The target was a bacterial glutathione-dependent peroxiredoxin.

Target sequence: MTLSIGDRIPNATLTTMTESGPQPVESGEALGKGTVVLFAVPGAFTPTCSDHHLPGFVLRADELLAKGVDRIACIAVNDSFVLDAWGKVRGVGDKILMLGDGNGQFTSAAGMELDGSGFGLGTRSKRYAAVLEDGVVKELFVEDDGVGVAVSTADAVLAKL

Starting minibinder sequence: SMEELLKFARDTSEEIKDLPKSSRRRIYRDMFWYAMIEQEEQGLSNEELIQMLRDNGLDELADFFREMKAAQ

All structures and outcomes were computed rather than measured, with each edit's effect inferred from the predicted interface.

The first step evaluated F8Y, which hurt predicted binding. In helix 1 of the binder, F8 had rested against target residues F45, S50, W86, V89 and R90. Tyrosine adds only a hydroxyl, which may have been hard to fit in this arrangement, but the variant could not be placed reliably enough to tell.

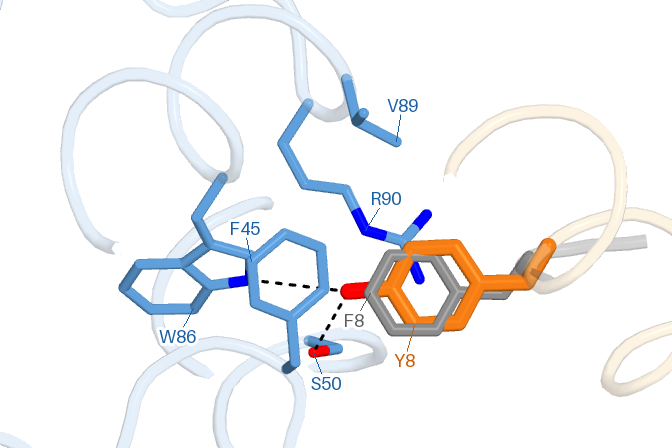
F8Y is shown with the old side chain in gray, the new one in orange, and target residues F45, S50, W86, V89 and R90 in blue. In every panel, a dashed line is a polar contact in that particular model; some don't hold up in repeat predictions, and the text doesn't count them.

With E15K included, the binder was expected to underperform the current lead, still the starting design. Its E15, in helix 1, had lain against target K88 and V89. The variant's placement was uncertain, though repulsion between the new lysine and target K88 was a plausible cause.

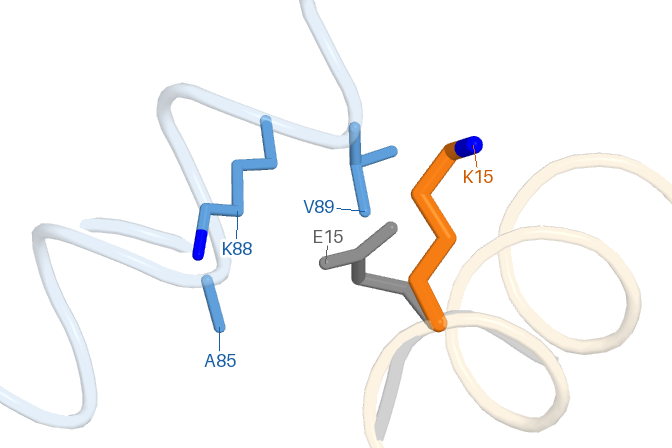
E15K is shown beside target A85, K88 and V89.

The edit D30P was classed as sharply reducing predicted affinity. From helix 2, the binder's D30 had touched target A44 and T46, hydrogen-bonded to N78 and formed a salt bridge with R124. No dependable pose emerged. Proline cannot make those polar bonds, and it may also have distorted the helix.

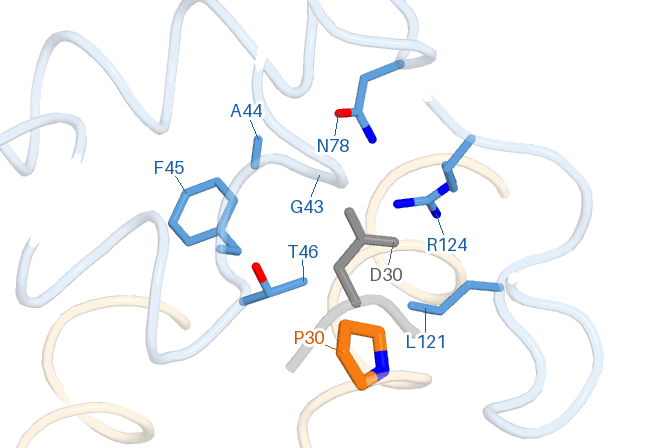
D30P is shown with target A44, T46, N78 and R124.

For R29P, the predicted binding outlook was positive. The binder's R29, in helix 2, had held its positive charge near target R124, whereas proline merely grazed L121. The pose also shifted: binder F8 traded target V89 and R90 for T46 and P47, binder E15 gained a salt bridge with R90, and binder E4 moved away from the like-charged target D51. Relief of repulsion and the new seating may both have helped. This variant became the current lead.

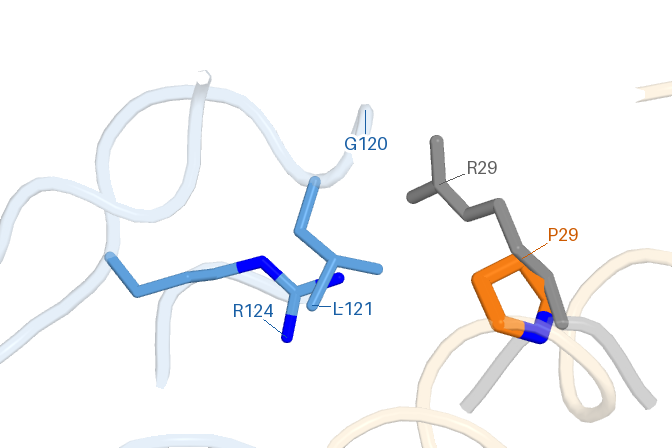
R29P is shown near target G120, L121 and R124.

Carrying Y34E, the binder was predicted to bind better than the current lead. The helix 2 tyrosine had leaned on target P47 and T48. Glutamate kept both contacts and added hydrogen bonds to the backbone and side chain of T48, suggesting that this spot suited a good hydrogen-bond acceptor. The edit was kept.

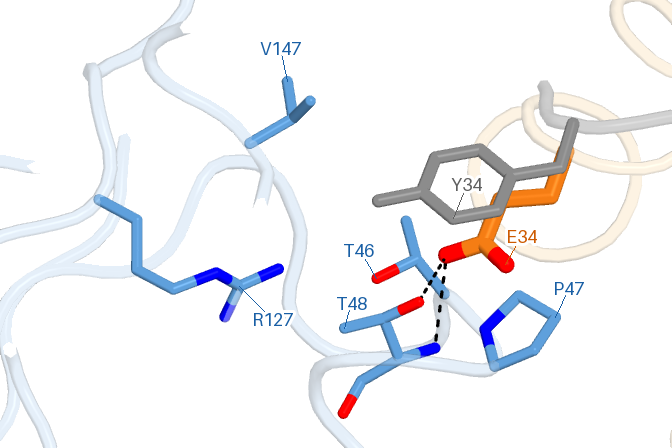
Y34E is shown with target T46, P47 and T48.

The next step evaluated D30T, which badly hurt modelled binding. Threonine still touched target G43 and T46 and bonded to the A44 backbone, but lost F45, N78 and R124. Those losses need not have been the cause, since threonine also branches close to the backbone, a shape that can sit poorly in a helix.

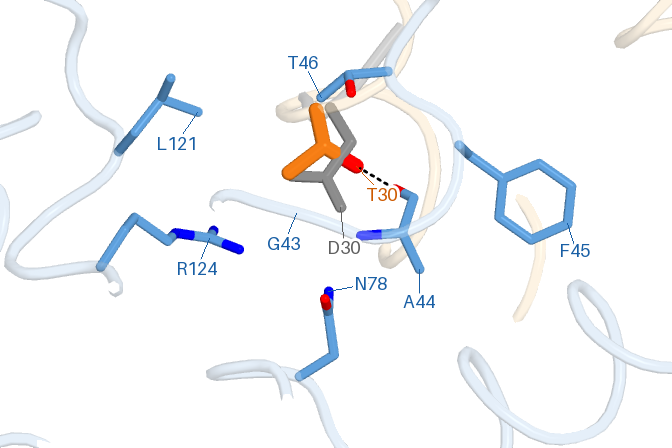
D30T is shown among target G43, A44, T46, N78 and R124.

With F8Y and S23L included together, the binder was expected to far outbind the current lead. Its Y8 kept the phenylalanine's contacts with target F45, T46, P47, S50 and D51, and added hydrogen bonds to S50 and the F45 backbone. In helix 2, where S23 had lacked a lasting partner, leucine reached the hydrophobic target residues F81 and V82. Both edits were carried forward, and neither could be credited alone. F8Y had fared worse by itself, but that was before the pose shifted.

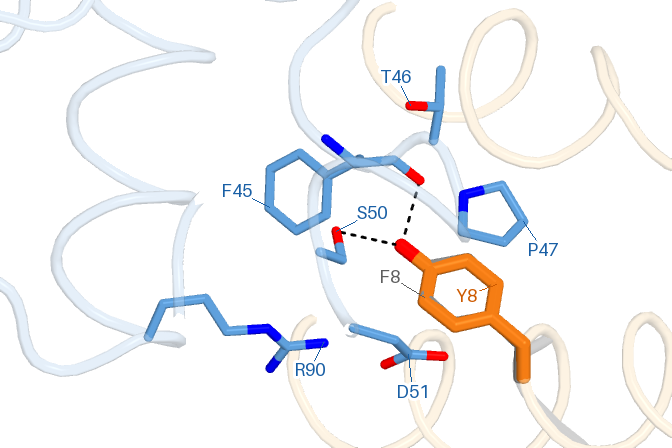
F8Y is shown with target F45, T46, P47, S50 and D51.

E34N fell into the class of edits predicted to reduce affinity. Asparagine still touched target P47 but lost its packing and hydrogen bonds with T48, while binder Y8 stopped packing against target F45. The shorter, neutral side chain probably could not reach T48 as glutamate had.

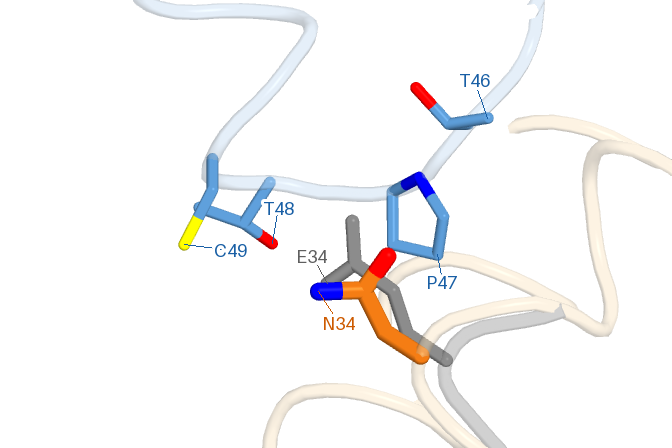
E34N is shown beside target T46, P47, T48 and C49.

The computed binding outlook for E15D was neutral, and the current lead stood. Aspartate stayed against target V89 but gave up the salt bridge with R90. That bridge therefore seemed dispensable, at least while the side chain remained acidic.

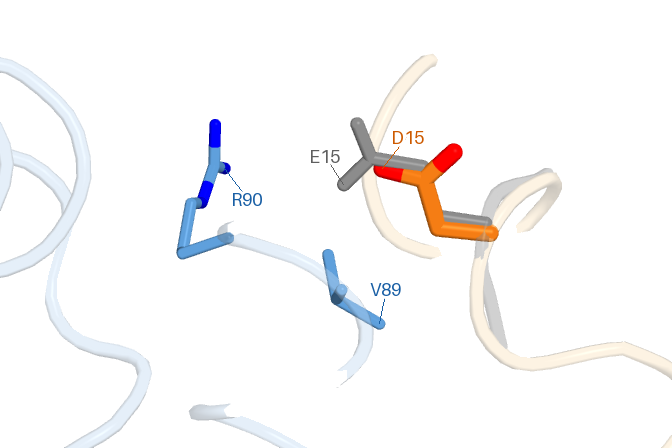
E15D is shown with target V89 and R90.

Carrying F32L, the binder was modelled as binding better, and it became the current lead. Neither phenylalanine nor leucine at this helix 2 position made consistent contact with the target, so the contacts did not explain the gain.

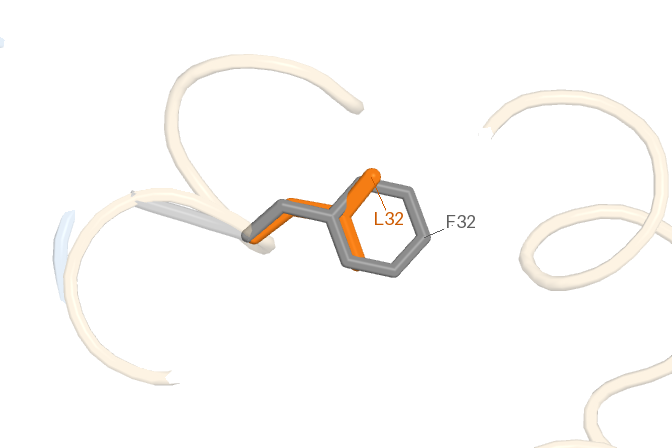
F32L is shown with no target residue close enough to be drawn.

Binding was then evaluated for L19D, which was predicted to hurt it greatly. L19, in a binder loop, had only brushed target A85, too light a contact to explain the drop, and the variant found no trustworthy pose. A short, negatively charged side chain may have been poorly accommodated in the loop.

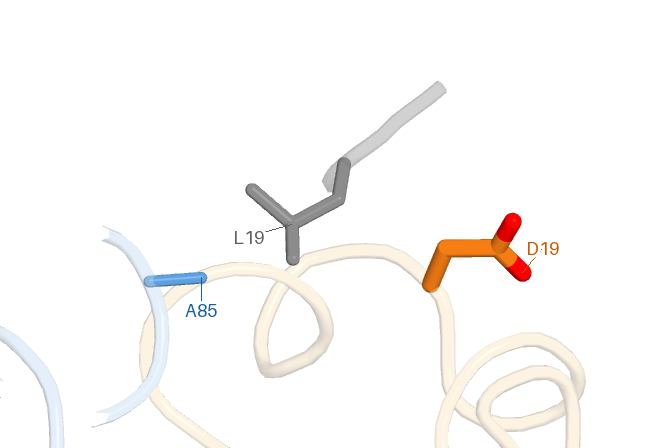
L19D is shown near target A85, with the variant laid onto the earlier design's pose.

With both Y8W and W33K included, the binder was expected to fall far short of the current lead. Its W8 hydrogen-bonded to target D51 but lacked tyrosine's bonds to S50 and the F45 backbone. In helix 2, W33 had spread across target P42, T46, L114, F119, L121 and R124, of which lysine retained only T46, F119 and L121. A slim, charged chain probably covered this largely hydrophobic patch poorly, although either edit could have driven the loss.

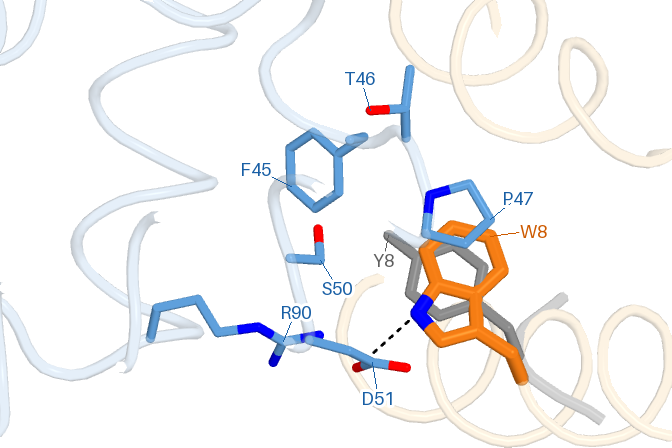
Y8W is shown with target F45, T46, P47, S50 and D51.

L19H was classed as neutral for predicted affinity and was not kept. Histidine settled more fully against target A85 than leucine had, with no evident benefit. The loop apparently did not require a hydrophobic residue here.

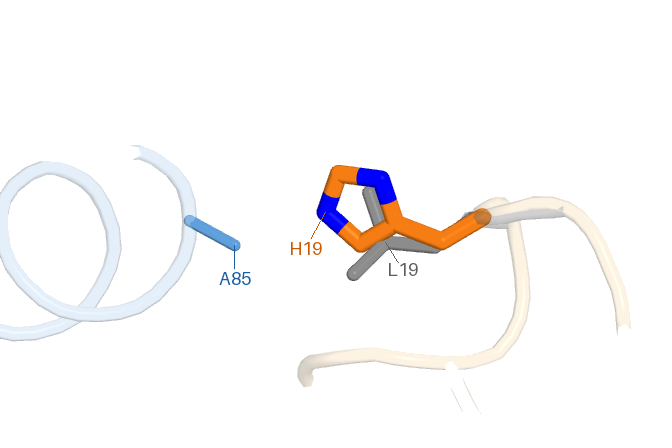
L19H is shown beside target A85.

For D30L, the modelled binding outlook was neutral, so aspartate stayed. Leucine gave up the polar bonds to target A44, N78 and R124 but lay along G43, A44, F45 and T46, while binder P29 gained packing against target L121. Nonpolar contact may have made up for the missing bonds.

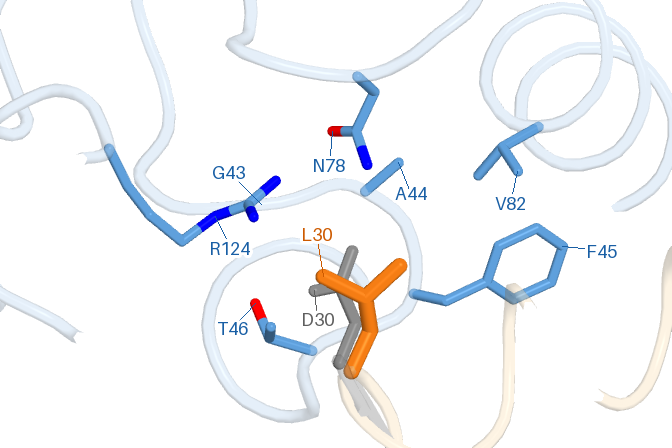
D30L is shown among target G43, A44, F45, T46, N78 and R124.

Carrying L19K, the binder was predicted to bind like the current lead, which remained in place. Lysine skimmed target A85 much as leucine had. With histidine and lysine both tolerated, the trouble with aspartate seemed to lie in its negative charge or short shape rather than polarity in general.

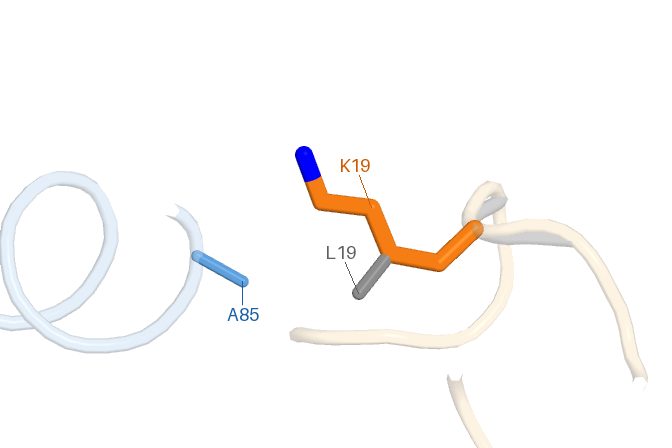
L19K is shown next to target A85.

W33N and E34Q were evaluated together, and the pair hurt predicted binding. Binder N33 touched only target T46 and L121, while Q34 kept both hydrogen bonds to target T48 but packed only against P47. Binder D30 gained a bond to the backbone of target F45, and binder Y8 lost its packing on that residue. Removal of the broad tryptophan ring was a plausible cause, but this step did not separate the edits.

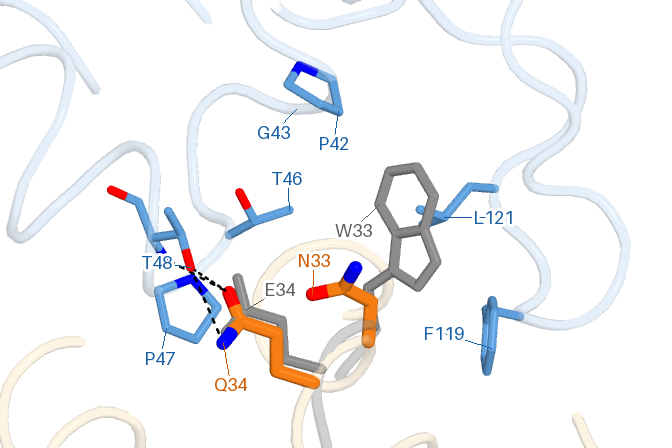
W33N and E34Q are shown with target P42, T46, P47, T48, F119 and L121.

With D30E included, the binder was expected to track the current lead closely, and the edit was not adopted. Glutamate preserved the links to target N78 and R124 and packed against A44 and F45, but lost G43, T46 and the A44 backbone bond. The site appeared to have room for a longer acid.

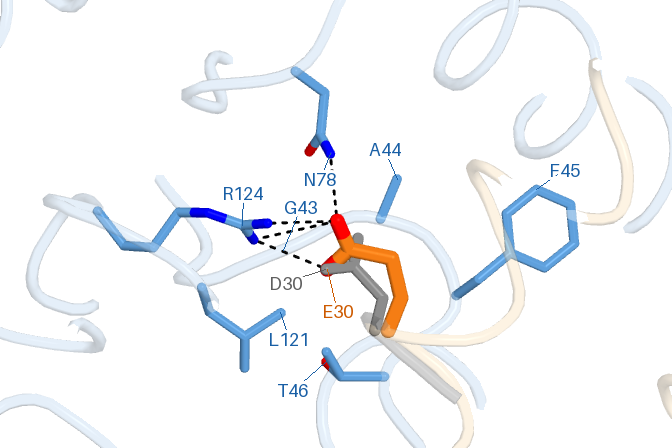
D30E is shown with target A44, F45, N78 and R124.

D30Y was classed as neutral for computed affinity, leaving the current lead unchanged. Tyrosine lay against target F45, T46, L121 and R124 and hydrogen-bonded to N78 and R124, while binder W33 lost contact with target L114. As with leucine, the salt bridge seemed replaceable. Proline and threonine had therefore more likely suffered from their shape near the backbone than from their lack of charge.

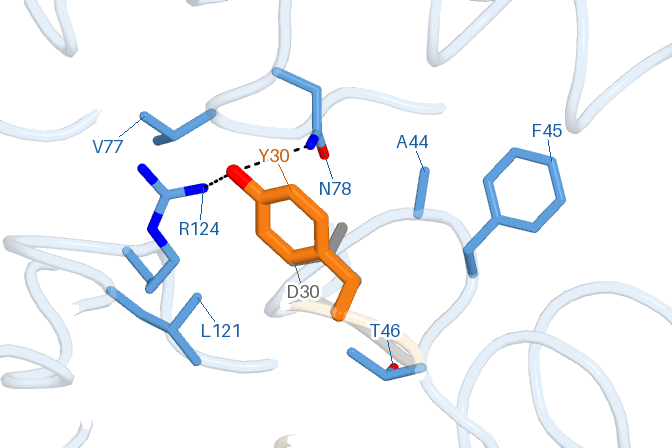
D30Y is shown among target F45, T46, N78, L121 and R124.

The best design overall carried F8Y, S23L, R29P, F32L and Y34E. It was predicted to bind far better than the start, with a confidently modelled interface.

Final sequence: SMEELLKYARDTSEEIKDLPKSLRRRIYPDMLWEAMIEQEEQGLSNEELIQMLRDNGLDELADFFREMKAAQ

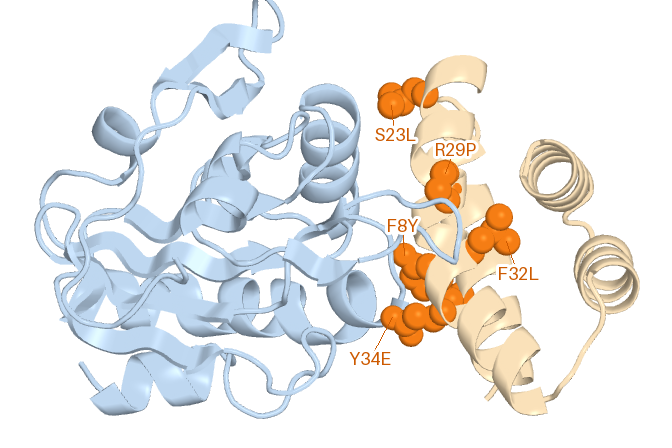
The whole final complex is shown with the target in pale blue, the binder in pale orange and the side chains that differ from the start as orange spheres.

Taken together, the predictions favored a binder that covered the target's hydrophobic patches and made hydrogen bonds beside them. Binder Y8, T12, I16 and I27 gathered around target F45, and binder L23 covered target F81 and V82. Tyrosine at position 8 was favored in the shifted pose and in company with L23. A broad aromatic at binder position 33 appeared to suit the patch around target L114, F119 and L121, and glutamate at position 34 supplied the reach and acceptors for target T48.

Binder position 30 accepted aspartate, glutamate, leucine or tyrosine, and position 15 accepted either acid. Proline was preferred to arginine at position 29, near target R124, and leucine to phenylalanine at position 32, for no reason visible at the interface. On the binder, the predictions argued against proline or threonine at 30, aspartate at 19, asparagine at 34 and, in the starting design, lysine at 15. Replacing W33 with a smaller polar residue or putting tryptophan at 8 also looked unfavorable, though those edits were tested only in pairs.